# A helical minibinder on the surface of a TetR family regulator

The binder covers a broad, mostly helical surface of a TetR family transcriptional regulator from Haloarculaceae. Aromatic and aliphatic side chains line this surface, with charged residues scattered among them. The binder lays two helices across it, joined by a short loop.

Target sequence: MAPETPFPGDPDDSREAIMRATYCALKQYGYAGLSIQRIADEADLSKSTFYHHYDDKHDLLTSFVDFILAEFTRVFSLEAGDGPEANLRTFVRLILDPTTAEKVSEESPASTVLGTYVELRAQAVQDETIREKFTEVDRSFEDQIAEIVENGVASGVFRDVDPEQTATFVSTLVAGQTFRQSTRDDDPSEAVLAAFDDYVRESLLRDDA

Starting binder sequence: DRRKRIEKKLKKMKEFAEILQELLKALDDDDDGGDFDDLRAMASALLIQVEAFIAFLEAKLKKMS

Predicted structure:
Amino acid sequence: MAPETPFPGDPDDSREAIMRATYCALKQYGYAGLSIQRIADEADLSKSTFYHHYDDKHDLLTSFVDFILAEFTRVFSLEAGDGPEANLRTFVRLILDPTTAEKVSEESPASTVLGTYVELRAQAVQDETIREKFTEVDRSFEDQIAEIVENGVASGVFRDVDPEQTATFVSTLVAGQTFRQSTRDDDPSEAVLAAFDDYVRESLLRDDA
Amino acid sequence: DRRKRIEKKLKKMKEFAEILQELLKALDDDDDGGDFDDLRAMASALLIQVEAFIAFLEAKLKKMS
Repeated sequence: MAPETPFPGDPDDSREAIMRATYCALKQYGYAGLSIQRIADEADLSKSTFYHHYDDKHDLLTSFVDFILAEFTRVFSLEAGDGPEANLRTFVRLILDPTTAEKVSEESPASTVLGTYVELRAQAVQDETIREKFTEVDRSFEDQIAEIVENGVASGVFRDVDPEQTATFVSTLVAGQTFRQSTRDDDPSEAVLAAFDDYVRESLLRDDA
Repeated sequence: DRRKRIEKKLKKMKEFAEILQELLKALDDDDDGGDFDDLRAMASALLIQVEAFIAFLEAKLKKMS
């Protein structure tokens, strides 16, 4: 019986087989127990076949996170029943909510996901490889926001704004606040959320919305 | 139905969050001088988005009850 994974792909595709095997190996053995041999064995592939796809563990894991990003992007949709305004407001507010970060980092503030993110964002200024990865994730996020805005424009809820331009603005706001809430003694999130609410009401919504 | 679609997405997103958290935790302990920092950057950014979507889906389910 094939192991359960969150990935629906074709099990005969060797790349998908390797991604599923990587997921299972991480769950079973953790990172320290992750080896090329274990992954190849789990995927029912030779090491030679594995190395046709991936150069090393770094290449494998980068591709694995890319695979998760692609699946997240495919599944990501804000439920249409609530409408594009409510979906956008709720999603942005939850990204900016310190409670979201608190859930992730309840054990230790020093090793939080947000702290790691902020540290690496700063390194992206000097590190082209890190910068490239943030660019990839940022563009994926912007595409998702643009789709929400586009749906709002098409349904007549939003003004006839440029969805890509709006998504870039929202993405910049989110990125800026994510950085600042981790690097200040005070938490500016309520002021930023209030300004975002004003923007949605004054600039994005049609008057009769 | 709508509730089942949201629950299915939530389960999948929680699985993504678990594996991204495991990966970041393991790479955080690594003394390789930043050999995996590009991976840590990508995974941390993605995990923040995944966690926000989990919270969104949970809030949506709560309203439906």

All structures and changes in binding described here come from computation, not experiment. Each trial makes several substitutions in the best design so far, and they are carried forward only if predicted binding improves. Substitutions always refer to the binder.

## Around the start of the second helix

Trial 1 combines Glu15→Asp, Leu20→Met, Leu39→Ile and Ala41→Arg, giving a much poorer predicted binder. Binder Ala41 rests against target Leu120 and Phe134, whereas arginine keeps only Leu120 and may be too polar for this site. The new side chains at 20 and 39 both leave target Val65 for other neighbours, while Asp15 gains a salt bridge to target Lys27.

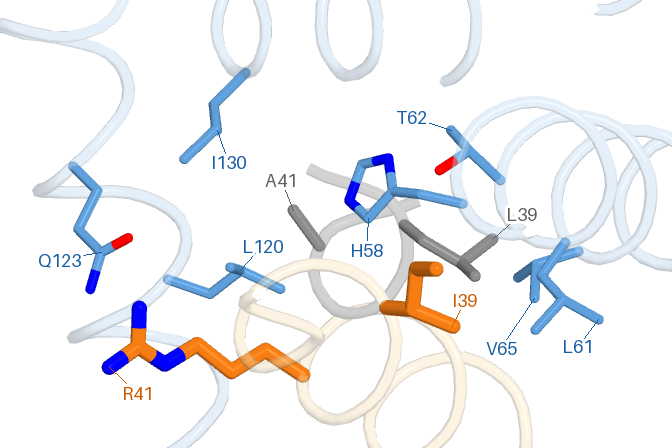
Leu39→Ile and Ala41→Arg near target Leu61 and Leu120, with old side chains gray, new ones orange and target residues blue. Only one of the repeated predictions is pictured each time, with dashes for its possible hydrogen bonds; the text follows the consensus of the predictions, so the two can differ.

With Arg5→Lys, Glu18→Ser, Ala41→Leu and Ala55→Ser, trial 2 is neither a better nor a poorer predicted binder. Leucine at 41 keeps alanine's contacts and adds target Tyr117 and Lys133, suggesting room for a larger nonpolar group. Any gain may be offset by the loss of salt bridges to target Glu79 and Lys27 and of packing on its Leu94.

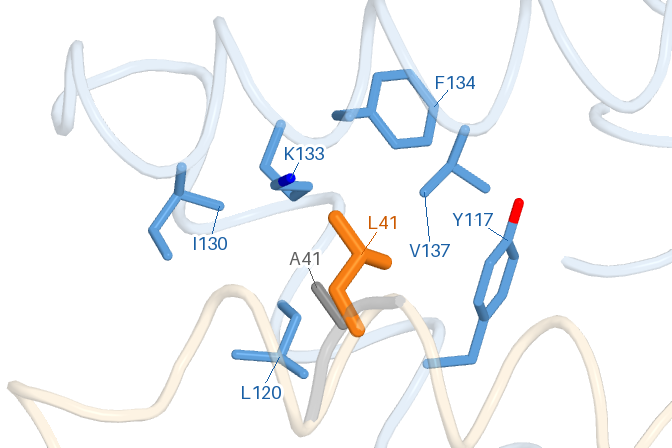
Ala41→Leu among target Tyr117, Leu120, Lys133 and Phe134.

Trial 3 introduces Glu22→Gln, Phe36→Met, Arg40→Leu and Ser44→Asp, and the result is a poorer predicted binder. Gln22 adds a hydrogen bond to the backbone of target Tyr31, Met36 keeps target His58, and Leu40 packs on target Leu120. Asp44, however, places a charge against target Val113 and Tyr117, where shedding water could be costly.

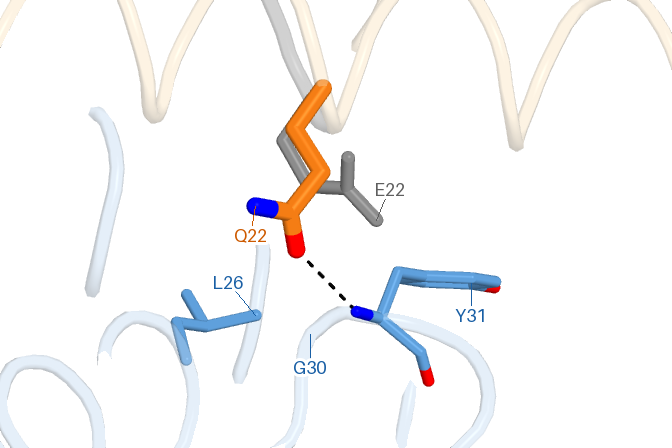
Glu22→Gln beside target Leu26, Gly30 and Tyr31.

In trial 4, Ile19→Asp, Leu39→Ser, Ser44→Phe and Ala52→Met make a much poorer predicted binder. The complex cannot be modelled reliably, so the new contacts are unknown. Plausibly, polar groups suit neither the site of Ile19, on target Tyr23 and Phe64, nor that of Leu39, on target Leu61 and Val65. The larger residues at 44 and 52 could also crowd the interface.

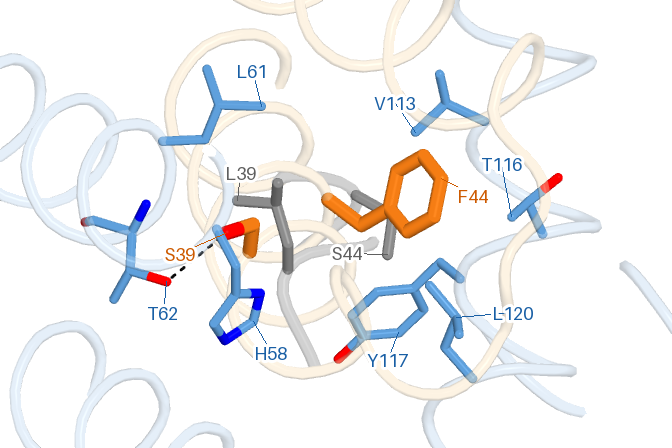
Ser44→Phe and Leu39→Ser, with target Leu61, Val113 and Tyr117.

Trial 5 makes Asp28→Asn, Asp37→Asn, Leu39→Val and Met42→Lys, and is a better predicted binder. Like methionine, Lys42 packs on target Val65 and Val137, but its charged tip also forms salt bridges with target Asp66 and Glu136, despite the nearby target Lys133. Asn37 keeps its place on target Leu120 and Ile130 without a charge, and Val39 stays on target Leu61. The salt bridges are an attractive explanation, though their effect is not isolated. This becomes the best design so far.

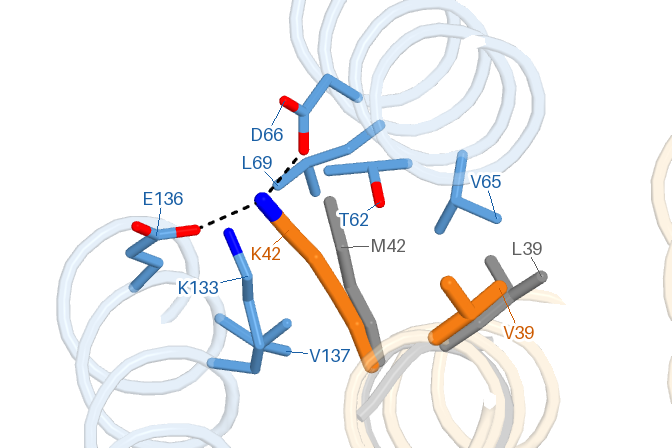
Met42→Lys and Leu39→Val near target Thr62, Val65, Asp66 and Glu136.

## Along the first helix and its neighbours

Leu20→Arg, Gln21→Asn, Leu23→Ile and Phe36→Tyr turn trial 6 into a much poorer predicted binder. Tyr36 preserves the contacts with target His58 and Leu61. The first helix changes more: position 20 moves from target Ile68 to Val113, and position 23 from target Tyr31 and Leu61 to Phe64. A charged arginine among these nonpolar residues may unsettle the helix's position.

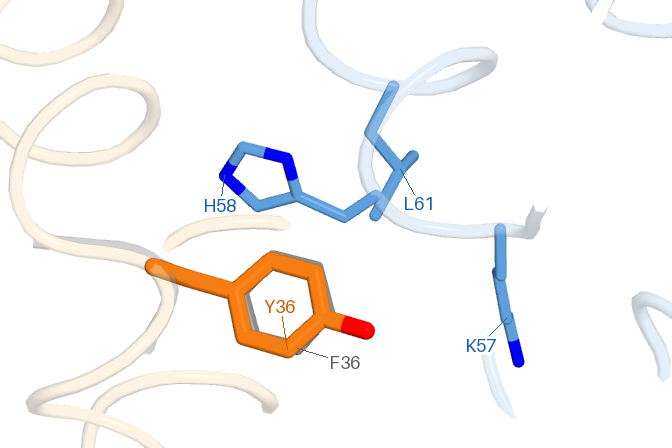
Phe36→Tyr beside target Lys57, His58 and Leu61.

Trial 7, with Arg2→Lys, Leu23→Ile, Ala45→Val and Leu47→Lys, yields a poorer predicted binder. Position 2 loses its salt bridges to target Glu79 and Asp82, and Ile23 again shifts to target Phe64. On the second helix, Lys47 brings a charge to target Val113. Val45 no longer meets target Phe134, and its branched side chain may fit less easily than alanine.

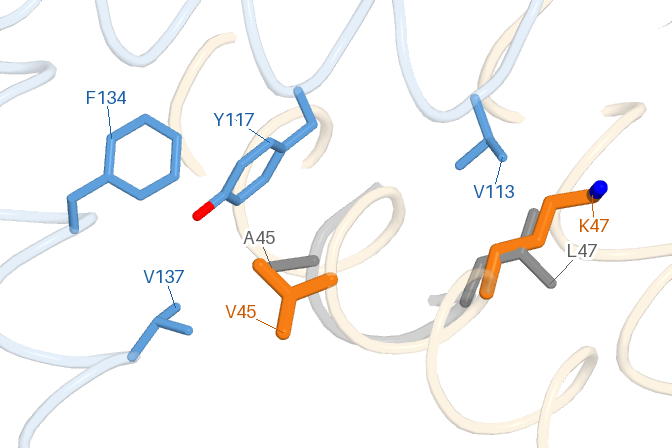
Ala45→Val and Leu47→Lys facing target Val113, Tyr117, Phe134 and Val137.

After Arg2→His, Phe16→Leu, Ile19→Pro and Lys60→Tyr, trial 8 is about as good a predicted binder as the best design so far. Leu16 retains target Ile68, Glu71 and Phe72, and Pro19 still packs on target Tyr23 and Phe64, although proline usually disturbs helices. Positions 2 and 60 give up their salt bridges, with Tyr60 hydrogen-bonding to the backbone of target Ala80 instead. Preserved nonpolar packing may explain the tolerance.

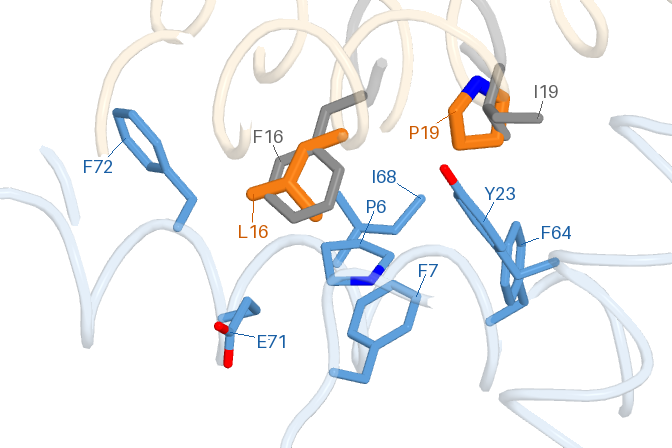
Phe16→Leu and Ile19→Pro against target Tyr23, Phe64, Ile68 and Phe72.

Trial 9 brings together Lys12→Arg, Ile19→Val, Ala41→Lys and Ile48→Met, producing a much poorer predicted binder. Val19 keeps all of isoleucine's partners, Arg12 gains a salt bridge to target Glu71 but approaches its Arg74, and Met48 loses target Leu114. Lys41 leaves target Leu120 and Phe134 for Ile130. Together with trials 1 and 2, this suggests that position 41 tolerates bulk more readily than positive charge.

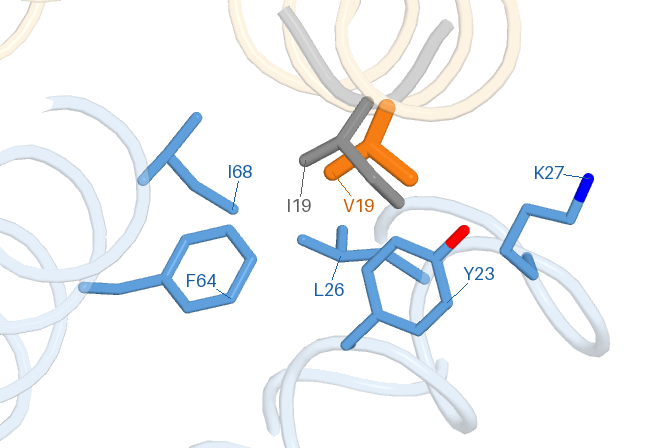
Ile19→Val among target Tyr23, Leu26, Lys27 and Phe64.

The substitutions of trial 10 are Glu15→Val, Phe16→His, Leu23→Tyr and Asp38→Ser, and the design is a much poorer predicted binder. Val15 cannot make glutamate's polar bonds to target Tyr23 and Lys27, and the more polar His16 loses target Tyr23 and Phe72. Binder position 23 leaves target Tyr31, while Ser38 drops a hydrogen bond to target His58. These losses may add up.

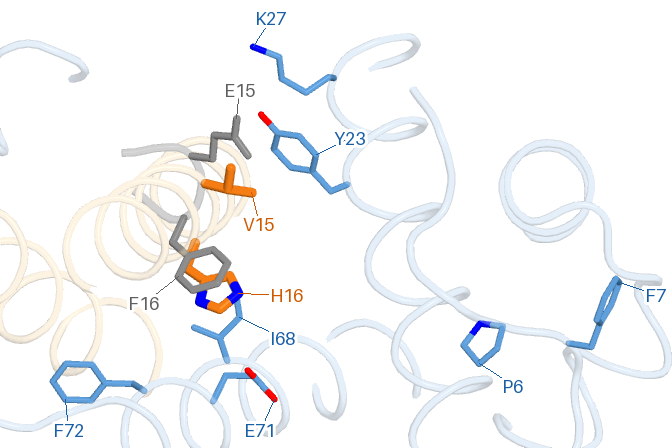
Phe16→His and Glu15→Val near target Tyr23, Lys27, Ile68 and Phe72.

Trial 11 carries Lys9→Met, Phe16→Ile, Ala45→Val and Lys63→Pro and is a poorer predicted binder. Ile16 only grazes target Tyr23, Ile68 and Glu71 and misses Phe72, so isoleucine seems to fill this site less well than leucine. Met9 trades a hydrogen bond to target Ser77 for extra packing. Val45 keeps all of alanine's partners this time, so lost contacts cannot be a general argument against it.

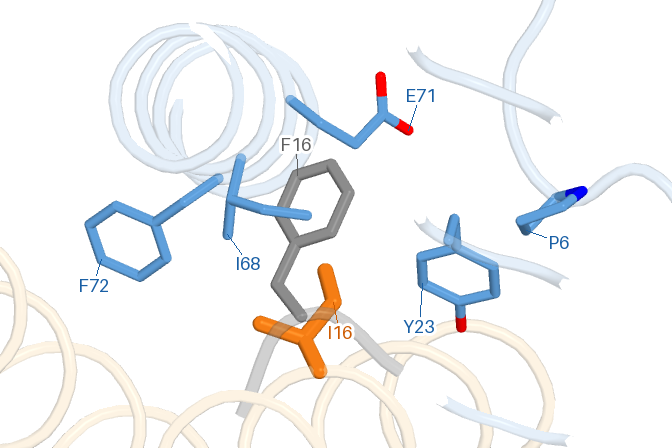
Phe16→Ile beside target Tyr23, Ile68, Glu71 and Phe72.

## Along the second helix and across the interface

In trial 12, Gln21→Pro, Leu23→Ala, Ser44→Ala and Phe56→Met leave an essentially unchanged predicted binder. Ala44 stays on target Tyr117, while Met56 exchanges target Leu78, Thr90, Phe91 and Leu94 for Phe76 and Asn87. Ala23 gives up target Tyr31 and Leu61, so losing those contacts is unlikely, by itself, to explain the earlier results at position 23.

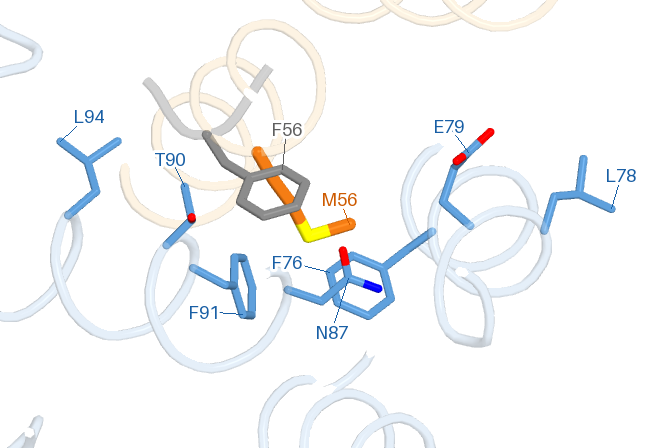
Phe56→Met near target Phe76, Leu78, Asn87 and Phe91.

Gln21→Lys, Phe36→Tyr, Ile48→Leu and Glu51→Gln make trial 13 a comparable predicted binder. Tyr36 again keeps phenylalanine's contacts, which points to the other substitutions as the trouble in trial 6. Leu48 stays on target Tyr117 while swapping Leu114 for Val113, and Gln51 settles against target Val104. The character of the interface hardly changes.

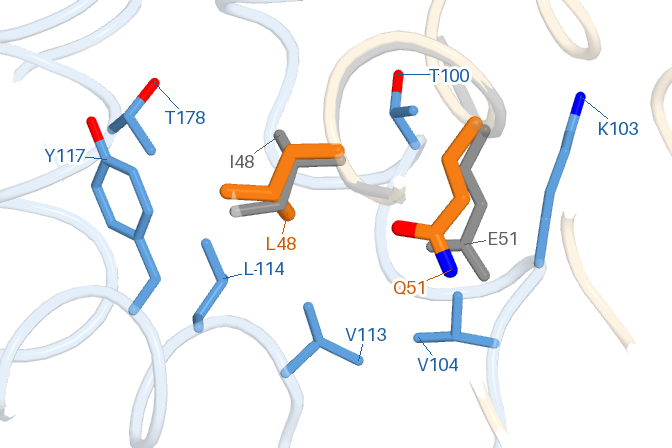
Ile48→Leu and Glu51→Gln with target Val104, Val113, Leu114 and Tyr117.

Trial 14 applies Phe16→Leu, Asp38→Tyr, Leu47→Phe and Lys60→Met, and a poorer predicted binder results. Leu16 remains well packed, Phe47 keeps target Val113, and Tyr38 reaches more target residues than aspartate does. Met60 loses its bonds to target Asp82 and Asn87, but trial 8 tolerates that loss. The contacts offer no clear explanation.

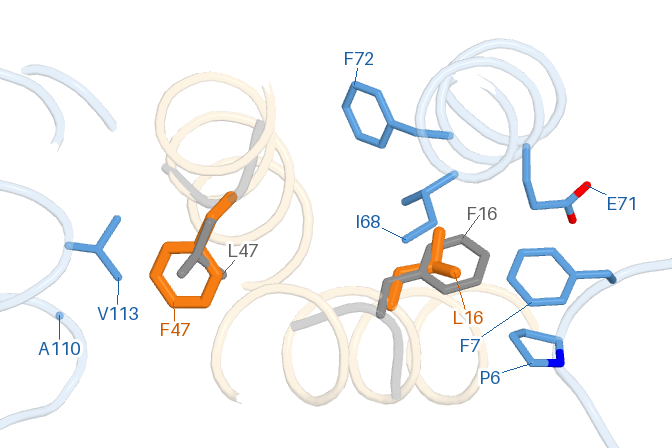
Phe16→Leu and Leu47→Phe with target Phe7, Ile68, Phe72 and Val113.

With Glu15→Phe, Ala26→Gly, Asp35→Lys and Phe53→Tyr, trial 15 is a better predicted binder. Phe15 replaces polar bonds with packing on target Glu4, Pro6 and Tyr23. Tyr53 keeps target Phe72 and Phe76, trades Phe91 for Leu78, and hydrogen-bonds to the backbone of target Ser77. Gly26 and Lys35 make only marginal contact, so the aromatic substitutions are the likelier contributors. All four are carried forward.

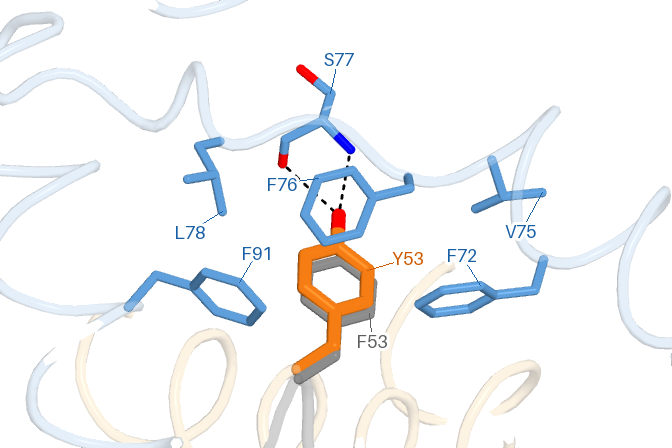
Phe53→Tyr among target Phe72, Phe76, Ser77 and Leu78.

Trial 16 combines Phe16→Met, Phe36→Asn, Leu46→Trp and Tyr53→Ile, and is a much poorer predicted binder. Met16 loses target Pro6 and Phe7, Asn36 scarcely reaches target His58 and Leu61, and Ile53 cannot hydrogen-bond to target Ser77. Trp46 leaves target Ile68 and Phe72, perhaps because it is too large for leucine's place.

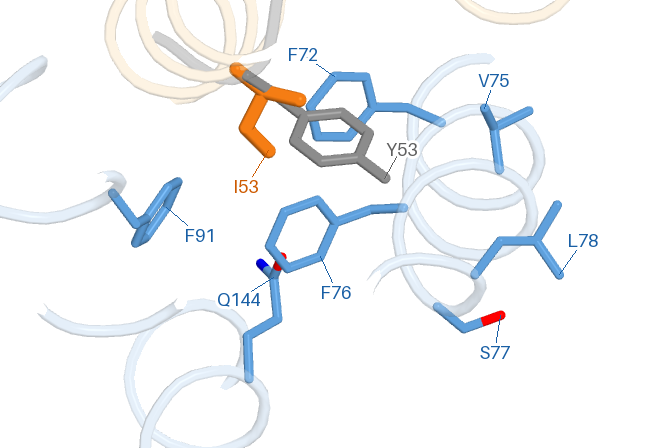
Tyr53→Ile near target Phe72, Phe76, Ser77 and Phe91.

## What the surface favors

The best design overall is that of trial 15, which also carries the substitutions of trial 5 and is a better predicted binder than the start.

Final binder sequence: DRRKRIEKKLKKMKFFAEILQELLKGLNDDDDGGKFNDVRAKASALLIQVEAYIAFLEAKLKKMS

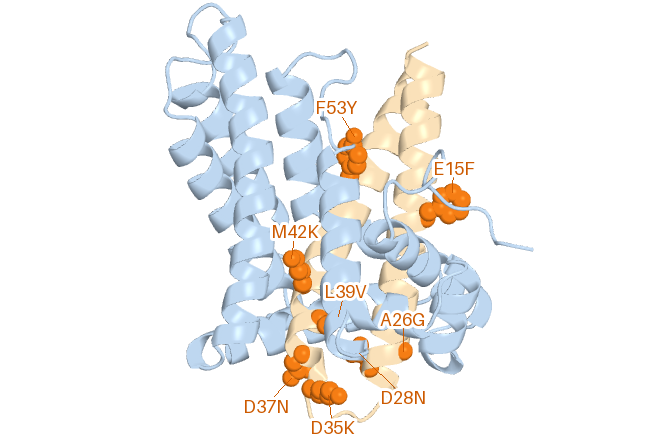
The final complex, with the target pale blue, the binder pale orange and side chains that differ from the start as orange spheres.

Because the substitutions come in groups, each preference is an inference. On the first helix, the predictions favor phenylalanine at 15 against target Pro6 and Tyr23, phenylalanine or perhaps leucine at 16 against target Ile68 and Phe72, and nonpolar residues at 19 and 20. On the second, they favor an aromatic ring at 36, small uncharged residues at 44 and 45, and aliphatic ones at 39, 41 and 46 to 48.

The best designs also use side chains that both pack and make polar bonds: lysine at 42 reaching target Asp66 and Glu136, and tyrosine at 53 reaching the target's Ser77 backbone. The predictions argue against charges at 19, 20, 41, 44 and 47, against tryptophan at 46, and against assuming that more contacts mean a better design.